Side-chain replacements in a minibinder for a Paenibacillus protein

The starting design, a 78-residue minibinder, lays its N-terminal loop and four strands against the target, a copper amine oxidase N-terminal domain-containing protein from Paenibacillus uliginis. All structures and binding changes here come from a prediction model, not from measurement.

Target: MWGWGGNKRFALGVPRNSIDGIVYTPQRMQTPINVTINGELLTSSFPSIMSNSQITIPLKDTAKALRAELVITPSSSDTAKTLYTIKHNQTSASFRINQLQGEVNGKKVTLSSPPYITPGAIMIPVSLLKQMGLEVTWNSKLSELSISSK

Starting design: MSEEALKVEEYHSYLVRDPDGRRYVVELYRDPGGRWYALVSEERDGQWYPISVTRRELRRLARRHDPSFRRAVRRYLR

Predicted complex (target, then binder):
């Protein structure tokens, strides 16, 4: 049974806040959050997630909302070394899946959590955007993340 | 042999299973010039790890999926 359709991928890869985030163990929650980018709500087929005090956001939809260029550089010798690059204004940031080491404008940076793959999206730590010089503000009362290029 | 950087115009992500029930995510990237790149990842303990797959294996994973996904995989393998 090979290759299921898109609706099956959503059923298998959807963040599991209602099952995983509800008090099965009192100390652990995954919470979907609202994200605004330059004052507009981020619309995405995959939710941004708060987990263990870390916020991850969907790469493609975030780049689109920022009008940033997304570039990949494949690695023929090792697929795990495929490089992802976000270019926004005069800033370039790059990272690899499951790696804490990234780069911003050629300088090494340590990410707050590793970028990861989930069915439907690549998730990046919001700290990468902050390290790129974007304004990032978290409102815990509203569960709202605001990202601004100004 | 180095690979050229690819500006991402389109991105598609699919969860697929092989006949043994193992799960894979296949990501397809398309640039403005019409080139495609495929990245395949396997699941281990709830996390996904990019892996190298053969062209034959990629065709197998694309089987019985949406026609556009199958077409994109064929273009990648061209």
């Amino acid at each position: 049974m090979w290759g299921w359709g898109g609706n099956k991928r959503f059923a298998l890869g959807v963040p599991r806040n209602s099952i995983d985030g509800i008090v099965y163990t009192p100390q652990r929650m995954q919470t979907p959050i609202n994200v605004t980018i330059n004052g507009e709500l981020l619309t995405s087929s995959f939710p941004s997630i708060m987990s263990n005090s870390q916020i991850t956001i969907p790469l493609k939809d975030t780049a689109k909302a920022l009008r940033a260029e997304l570039v990949i550089t494949p690695s023929s010798s090792d697929t795990a070394k495929t490089l992802y690059t976000i270019k926004h204004n005069q800033t370039s940031a790059s990272f690899r899946i499951n790696q804490l080491q990234g780069e911003v404008n050629g300088k090494k940076v340590t990410l707050s959590s590793p970028p990861y793959i989930t069915p439907g999206a690549i998730m990046i730590p919001v700290s990468l955007l902050k390290q790129m010089g974007l304004e990032v503000t978290w409102n815990s009362k509203l569960s709202e993340l605001s990202i601004s290029s100004k | 042999m180095s690979e050229e950087a690819l500006k991402v115009e389109e991105y598609h992500s699919y969860l697929v299973r092989d006949p043994d029930g193992r799960r894979y995510v296949v990501e397809l990237y398309r640039d403005p010039g019409g080139r495609w790149y495929a990245l395949v990842s396997e699941e281990r303990d709830g996390q996904w790890y990019p892996i190298s797959v053969t062209r034959r294996e990629l065709r197998r994973l694309a089987r019985r999926h949406d026609p556009s996904f199958r077409r994109a995989v064929r273009r990648y393998l061209r």

The binder's Leu6 and Val8 form backbone hydrogen bonds with the target's Ile72 and Leu70, while its strands cover the target's Tyr84, Ile117 and Pro119. Every replacement is in the binder, and each candidate is compared with the working design, the best so far.

Candidate 1. V25M replaces a second-strand valine that rests on the target's Ile117 and Pro119. Does predicted binding rise? Result: No, it falls sharply. The model finds no reliable placement for the binder. A compact, branched side chain probably fits this spot better than long, flexible methionine.

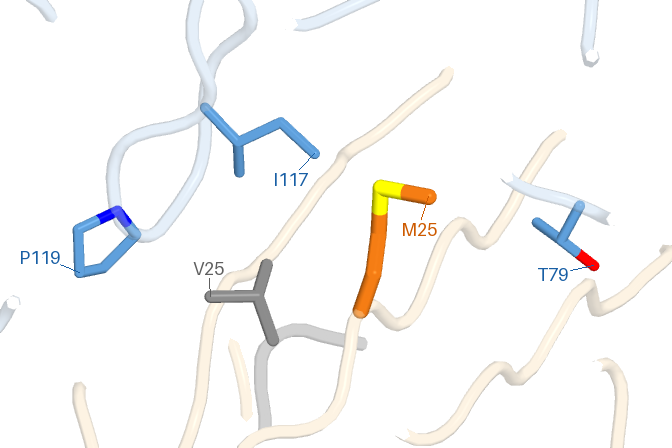
V25M near the target's Ile117 and Pro119, with the old side chain gray, the new one orange and target residues blue. Dashes in these pictures mark polar contacts in a single prediction; the description keeps to bonds found in a majority of the models.

Candidate 2. P50V changes a fourth-strand proline lying against the target's Thr79, Ala80 and Ile97, and R63L a helix arginine without lasting target contact. Where does this candidate rank in predicted binding? Result: Far below the working design. Its docking is uncertain. Losing proline's rigid ring is a plausible cause, but the replacements are not tested separately.

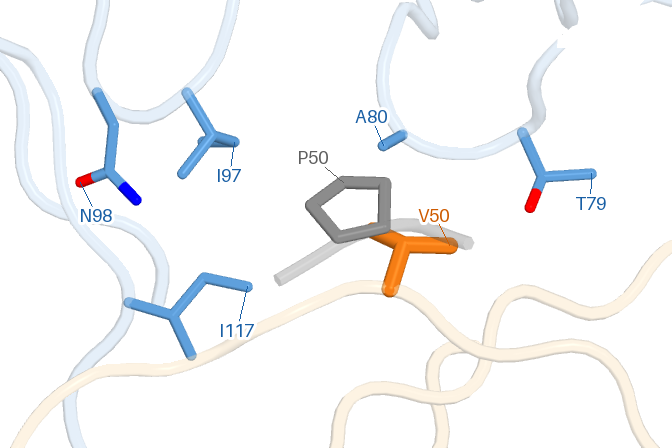
P50V near the target's Thr79, Ala80 and Ile97.

Candidate 3. M1L changes the first residue, which grazes the target's Ser76. Is predicted binding better, or not? Result: Not better; essentially unchanged. The binder shifts and leucine finds no regular partner, suggesting that this tip contributes little.

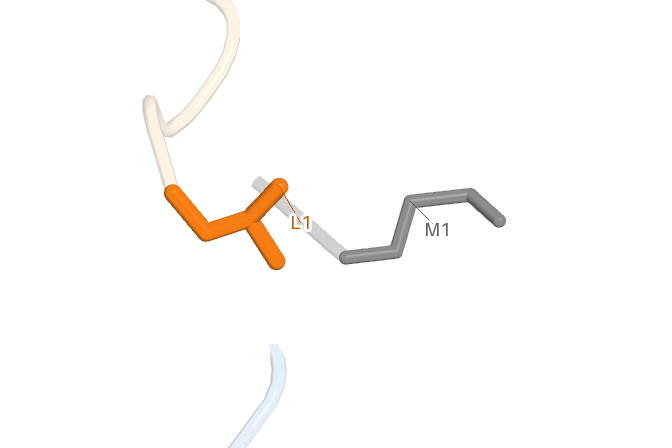
M1L, with the old binder overlaid on the new pose.

Candidate 4. E27L replaces a second-strand glutamate lying against the target's Ile117 and Ile122. Is that bad news for predicted binding? Result: Yes, it suffers. Leucine only brushes Ile122, and the binder moves. Despite some new contacts elsewhere, its Tyr29 leaves the target's Tyr84 and its Tyr37 leaves the target's Ile72. Hydrophobic neighbours suggest leucine, but glutamate's reach or polar tip may matter more.

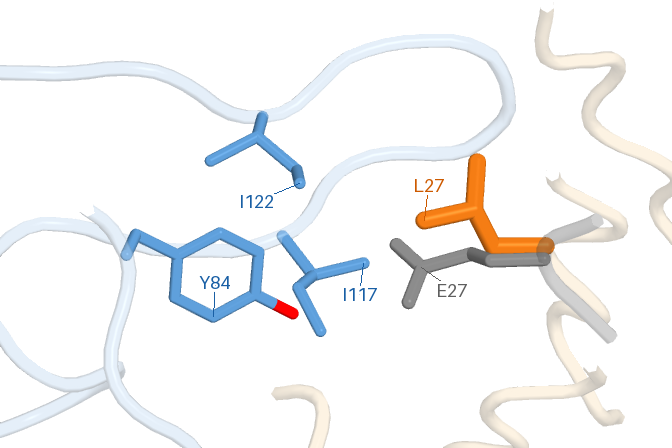
E27L near the target's Tyr84, Ile117 and Ile122.

Candidate 5. K7E reverses the charge of a loop lysine salt-bridged to the target's Glu69. True or false: this candidate and the working design are predicted to bind about equally? Result: True. Glutamate stays against Glu69 despite their like charges, and a shift brings the binder's Val8 onto the target's Lys60. The salt bridge seems dispensable, perhaps because water screens these charges.

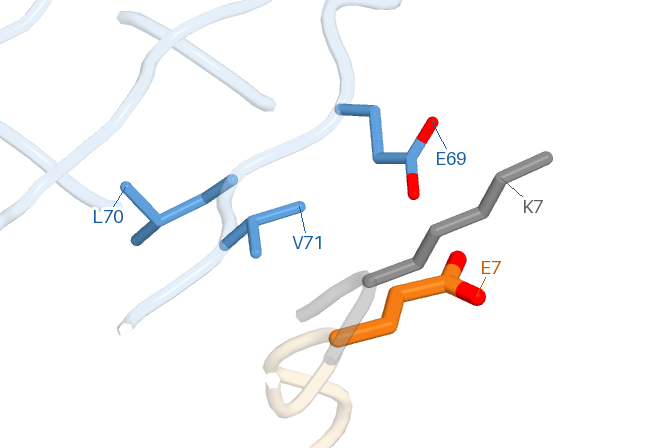
K7E near the target's Glu69, Leu70 and Val71.

Candidate 6. L15F enlarges a first-strand leucine touching the target's Pro119, while R64H changes a loop arginine with no regular target partner. Does predicted binding rise? Result: No, it falls. Phenylalanine meets the target's Ile19 instead, and the binder's Tyr29 no longer packs against the target's Tyr84. His64 stays clear of the target. The larger ring may displace the binder, although either replacement could be responsible.

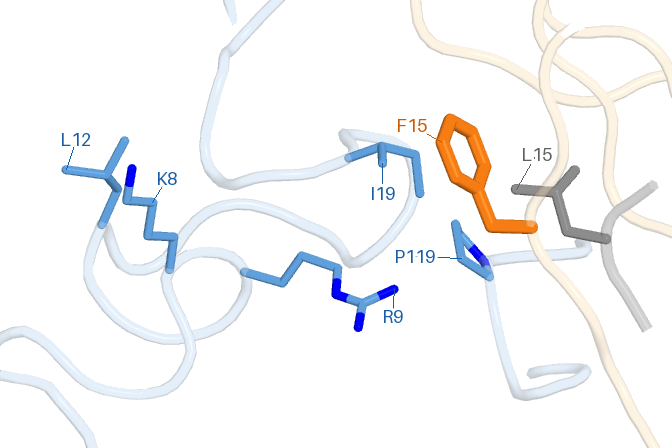
L15F near the target's Ile19 and Pro119.

Candidate 7. Y49F removes the hydroxyl from a fourth-strand tyrosine that skims the target's Asn98. How should its predicted binding rank? Result: Level with the working design. The pose changes, but phenylalanine makes the same faint contact, so the hydroxyl appears unnecessary.

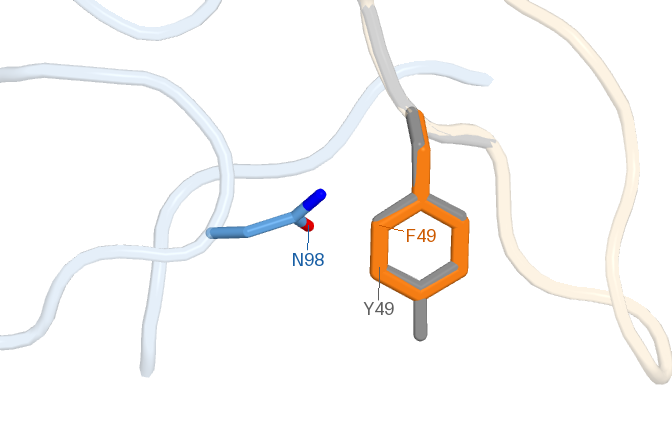
Y49F near the target's Asn98.

Candidate 8. L15I reshapes the leucine on the target's Pro119, and L39D puts a charge in place of a third-strand leucine against the target's Thr79 and Thr82. Is binding expected to be better, or not? Result: Not better; much worse. No dependable complex emerges. Burying aspartate could be costly, but isoleucine's different branching may also contribute.

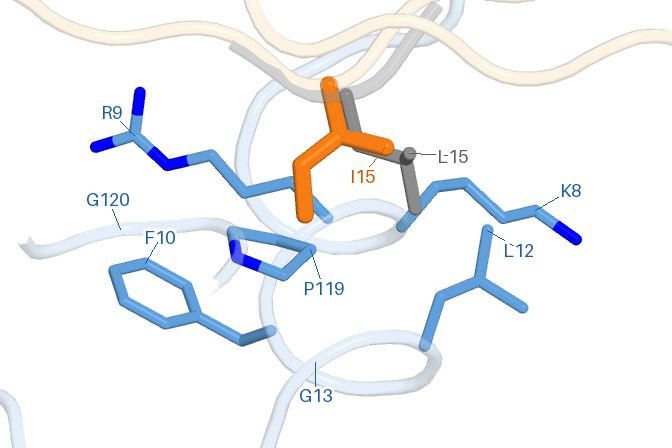
L15I near the target's Pro119 and Gly120, with the candidate overlaid on the earlier pose.

Candidate 9. E3D shortens a loop glutamate that lies against the target's Pro74 and Ser76. Is this bad news for predicted binding? Result: No, good news: it rises. As the pose adjusts, aspartate keeps both contacts, adds the target's Ser75, and hydrogen-bonds to the backbone and side chain of Ser76. The shorter arm probably holds its carboxylate at a better distance from this loop. E3D enters the working design.

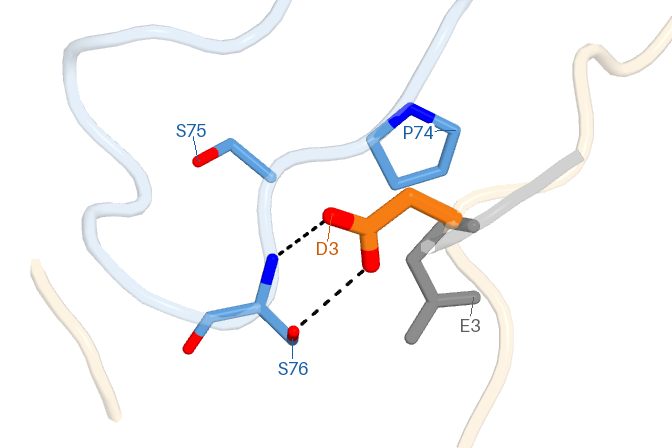
E3D near the target's Pro74, Ser75 and Ser76.

Candidate 10. W48F shrinks a fourth-strand tryptophan that covers the target's Ile117 and Pro119 and makes a backbone hydrogen bond to the target's Asn98. True or false: predicted binding stays about equal? Result: True. Phenylalanine preserves these contacts, and the binder's Gln47 adds a hydrogen bond to Asn98. A single ring appears sufficient, but tryptophan is retained.

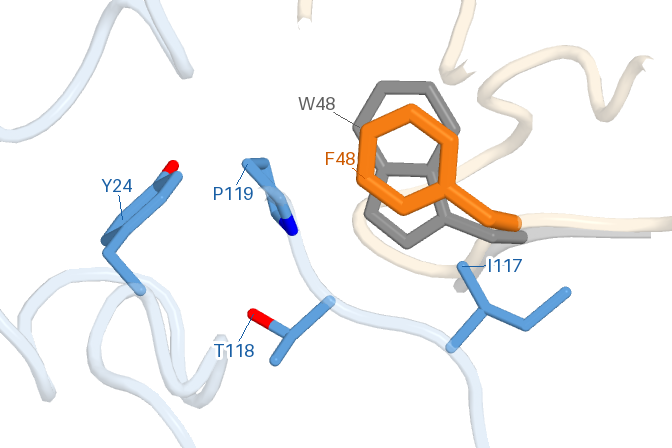
W48F near the target's Ile117, Thr118 and Pro119.

Candidate 11. W48F, at the target's Ile117 and Pro119, now comes with S52T, which changes a loop serine hydrogen-bonded to the target's Thr79. Does predicted binding rise? Result: No, it stays flat. Both positions keep their contacts. Threonine still offers a hydroxyl, and its extra methyl apparently adds little.

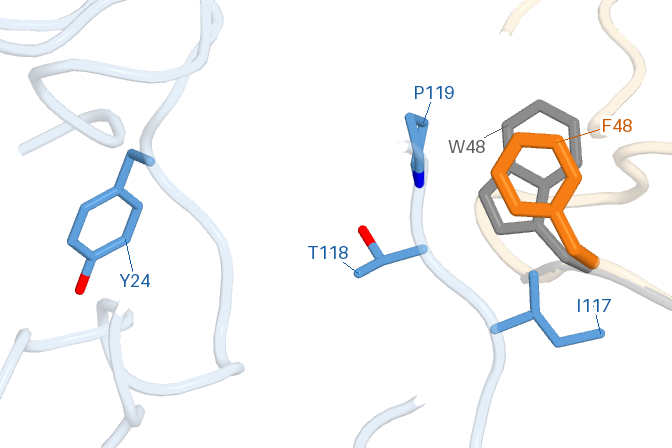
W48F from this pair, near the target's Ile117 and Pro119.

Candidate 12. E4R reverses a loop charge that grazes the target's Ile72 and Pro74. Y29F removes the hydroxyl from a second-strand tyrosine that packs on the target's Ile72 and Tyr84 and hydrogen-bonds to the latter. Where does the pair rank in predicted binding? Result: Above the working design. Arg4 makes only glancing contacts, while Phe29 keeps Ile72 but leaves Tyr84. In the shifted pose, the binder's Glu27 takes over the hydrogen bond to Tyr84, its Tyr11 gains a backbone hydrogen bond to the target's Lys60, and its Lys7 loses the salt bridge. This exchange of partners may explain the gain, though neither replacement can be credited alone. Both are carried forward.

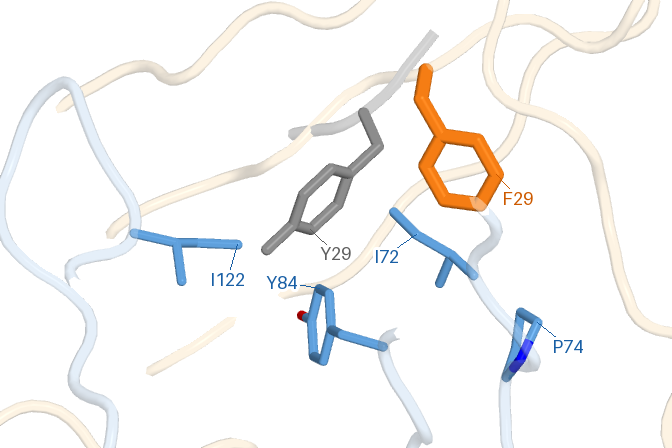
Y29F near the target's Ile72 and Tyr84.

Candidate 13. W48F again shrinks the ring over the target's Ile117 and Pro119, now in the updated working design. Is predicted binding better, or not? Result: Not better; about the same. Phenylalanine holds the same partners. The binder's Gln47 gains a hydrogen bond to the target's Asn98 while its Val25 slips off Pro119, changes that may offset each other.

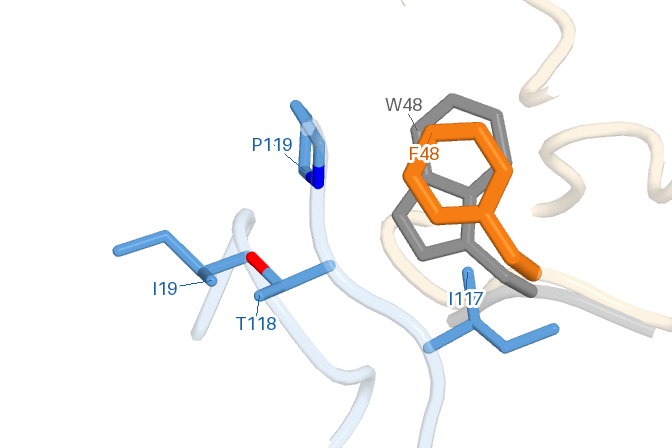
W48F near the target's Ile19, Ile117 and Pro119.

Candidate 14. A5P stiffens the loop where alanine brushes the target's Val71, Ile72 and Thr73. A72L enlarges a binder helix residue with no lasting target contact. Is this bad news for predicted binding? Result: No, it is neutral news. Proline remains a light touch, leucine stays uninvolved, and the binder's Asp3 regains packing against the target's Ser76. Both sites seem peripheral.

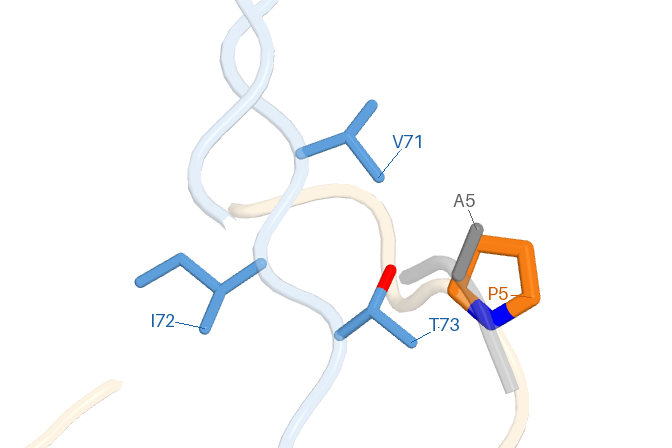
A5P near the target's Val71, Ile72 and Thr73.

Candidate 15. L6F enlarges the loop leucine that touches the target's Pro74 and pairs backbones with the target's Ile72. Y49T shrinks the tyrosine skimming the target's Asn98. True or false: predicted binding stays about equal? Result: False; it is worse. Phe6 adds packing on Ile72 and Thr49 still skims Asn98, but the binder moves, losing its hydrogen bonds to the target's Lys60 and Tyr84. Those losses may outweigh the added packing; which replacement causes them is unresolved.

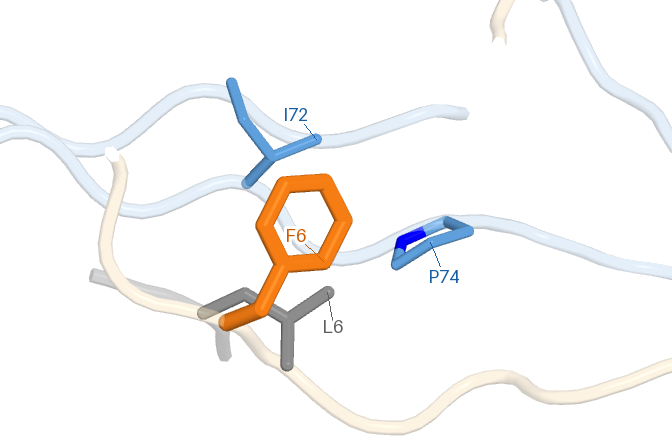
L6F near the target's Ile72 and Pro74, with the old binder overlaid on the new pose.

Candidate 16. F29L swaps the ring against the target's Ile72 for a branched side chain. Does predicted binding rise? Result: No, it drops steeply. Leucine still reaches Ile72 and the binder's Lys7 recovers its salt bridge, but its Asp3 and Val8 come away from the target's Pro74 and Val71, respectively. A broad ring, whether tyrosine or phenylalanine, probably helps seat the binder.

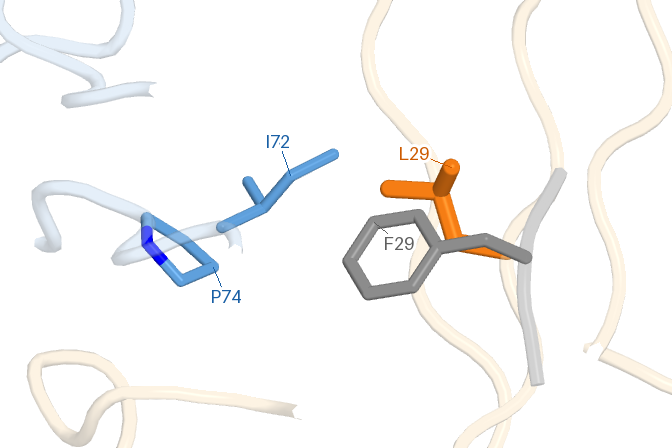
F29L near the target's Ile72 and Pro74.

Candidate 17. W48F, over the target's Ile117 and Pro119, is paired with I51V, which trims a loop isoleucine grazing the target's Thr79. How should predicted binding rank? Result: Level with the working design. Both positions keep their partners, although the binder's Val25 loses Pro119. The smaller side chains seem adequate without offering an advantage.

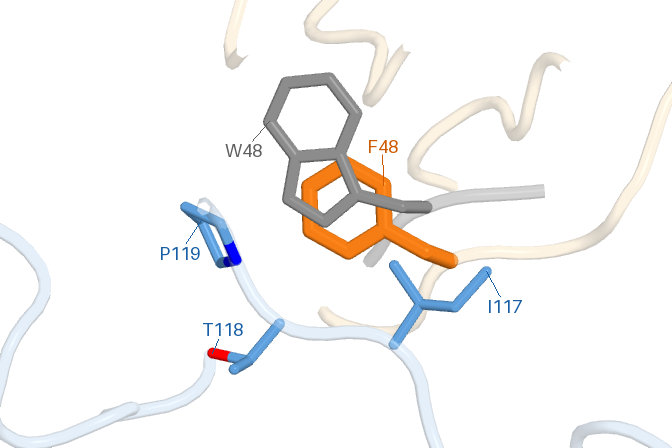
W48F from this pair, near the target's Ile117, Thr118 and Pro119.

Candidate 18. M1L changes the tip near the target's Ser76. Y11E replaces a first-strand tyrosine that packs on the target's Lys60 and Ile72, with a backbone hydrogen bond to Lys60. Is predicted binding better, or not? Result: Not better; far worse. Leu1 finds no partner. Glu11 keeps Lys60 but loses Ile72, and the binder's Glu27 loses its hydrogen bond to the target's Tyr84. Since M1L alone was neutral earlier, losing the ring is the likelier cause, even with a favorable charge beside lysine.

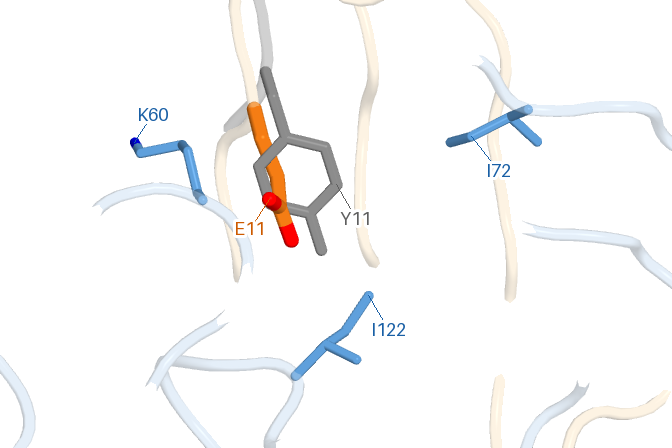
Y11E near the target's Lys60, Ile72 and Ile122.

The best design overall is candidate 12, which carries E3D, E4R and Y29F and is predicted to bind better than the start, with a confidently modelled interface.

Final design: MSDRALKVEEYHSYLVRDPDGRRYVVELFRDPGGRWYALVSEERDGQWYPISVTRRELRRLARRHDPSFRRAVRRYLR

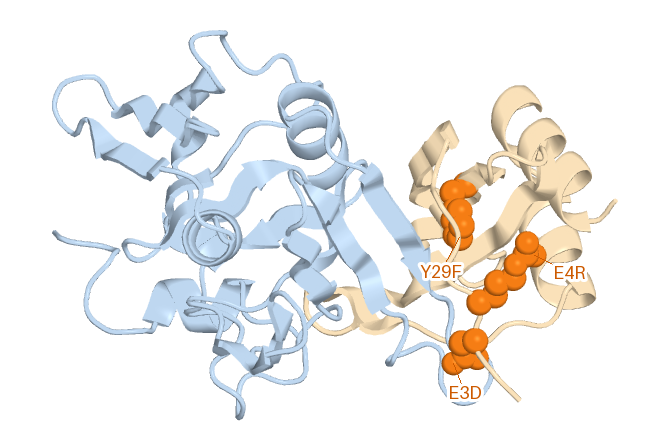
The final complex, with the target pale blue, the binder pale orange and side chains that differ from the start as orange spheres.

What does this target want? The predictions favor backbone pairing from binder positions 6 and 8 to the target's Ile72 and Leu70, with aromatic rings at 11 and 29 against Ile72. They favor a short aspartate at 3 for the target's Ser76, and glutamate at 27 within hydrogen-bonding reach of the target's Tyr84. Over the target's Ile117 and Pro119, they favor compact valine at 25 and either tryptophan or phenylalanine at 48.

The predictions argue against methionine at 25, leucine at 27 or 29, and probably glutamate at 11. Keeping the binder's Leu6, Leu15, Leu39 and Pro50 is prudent, although that evidence comes from paired replacements. Positions 1 and 7 appear more forgiving, and neither a salt bridge nor extra hydrophobic bulk guarantees better predicted binding.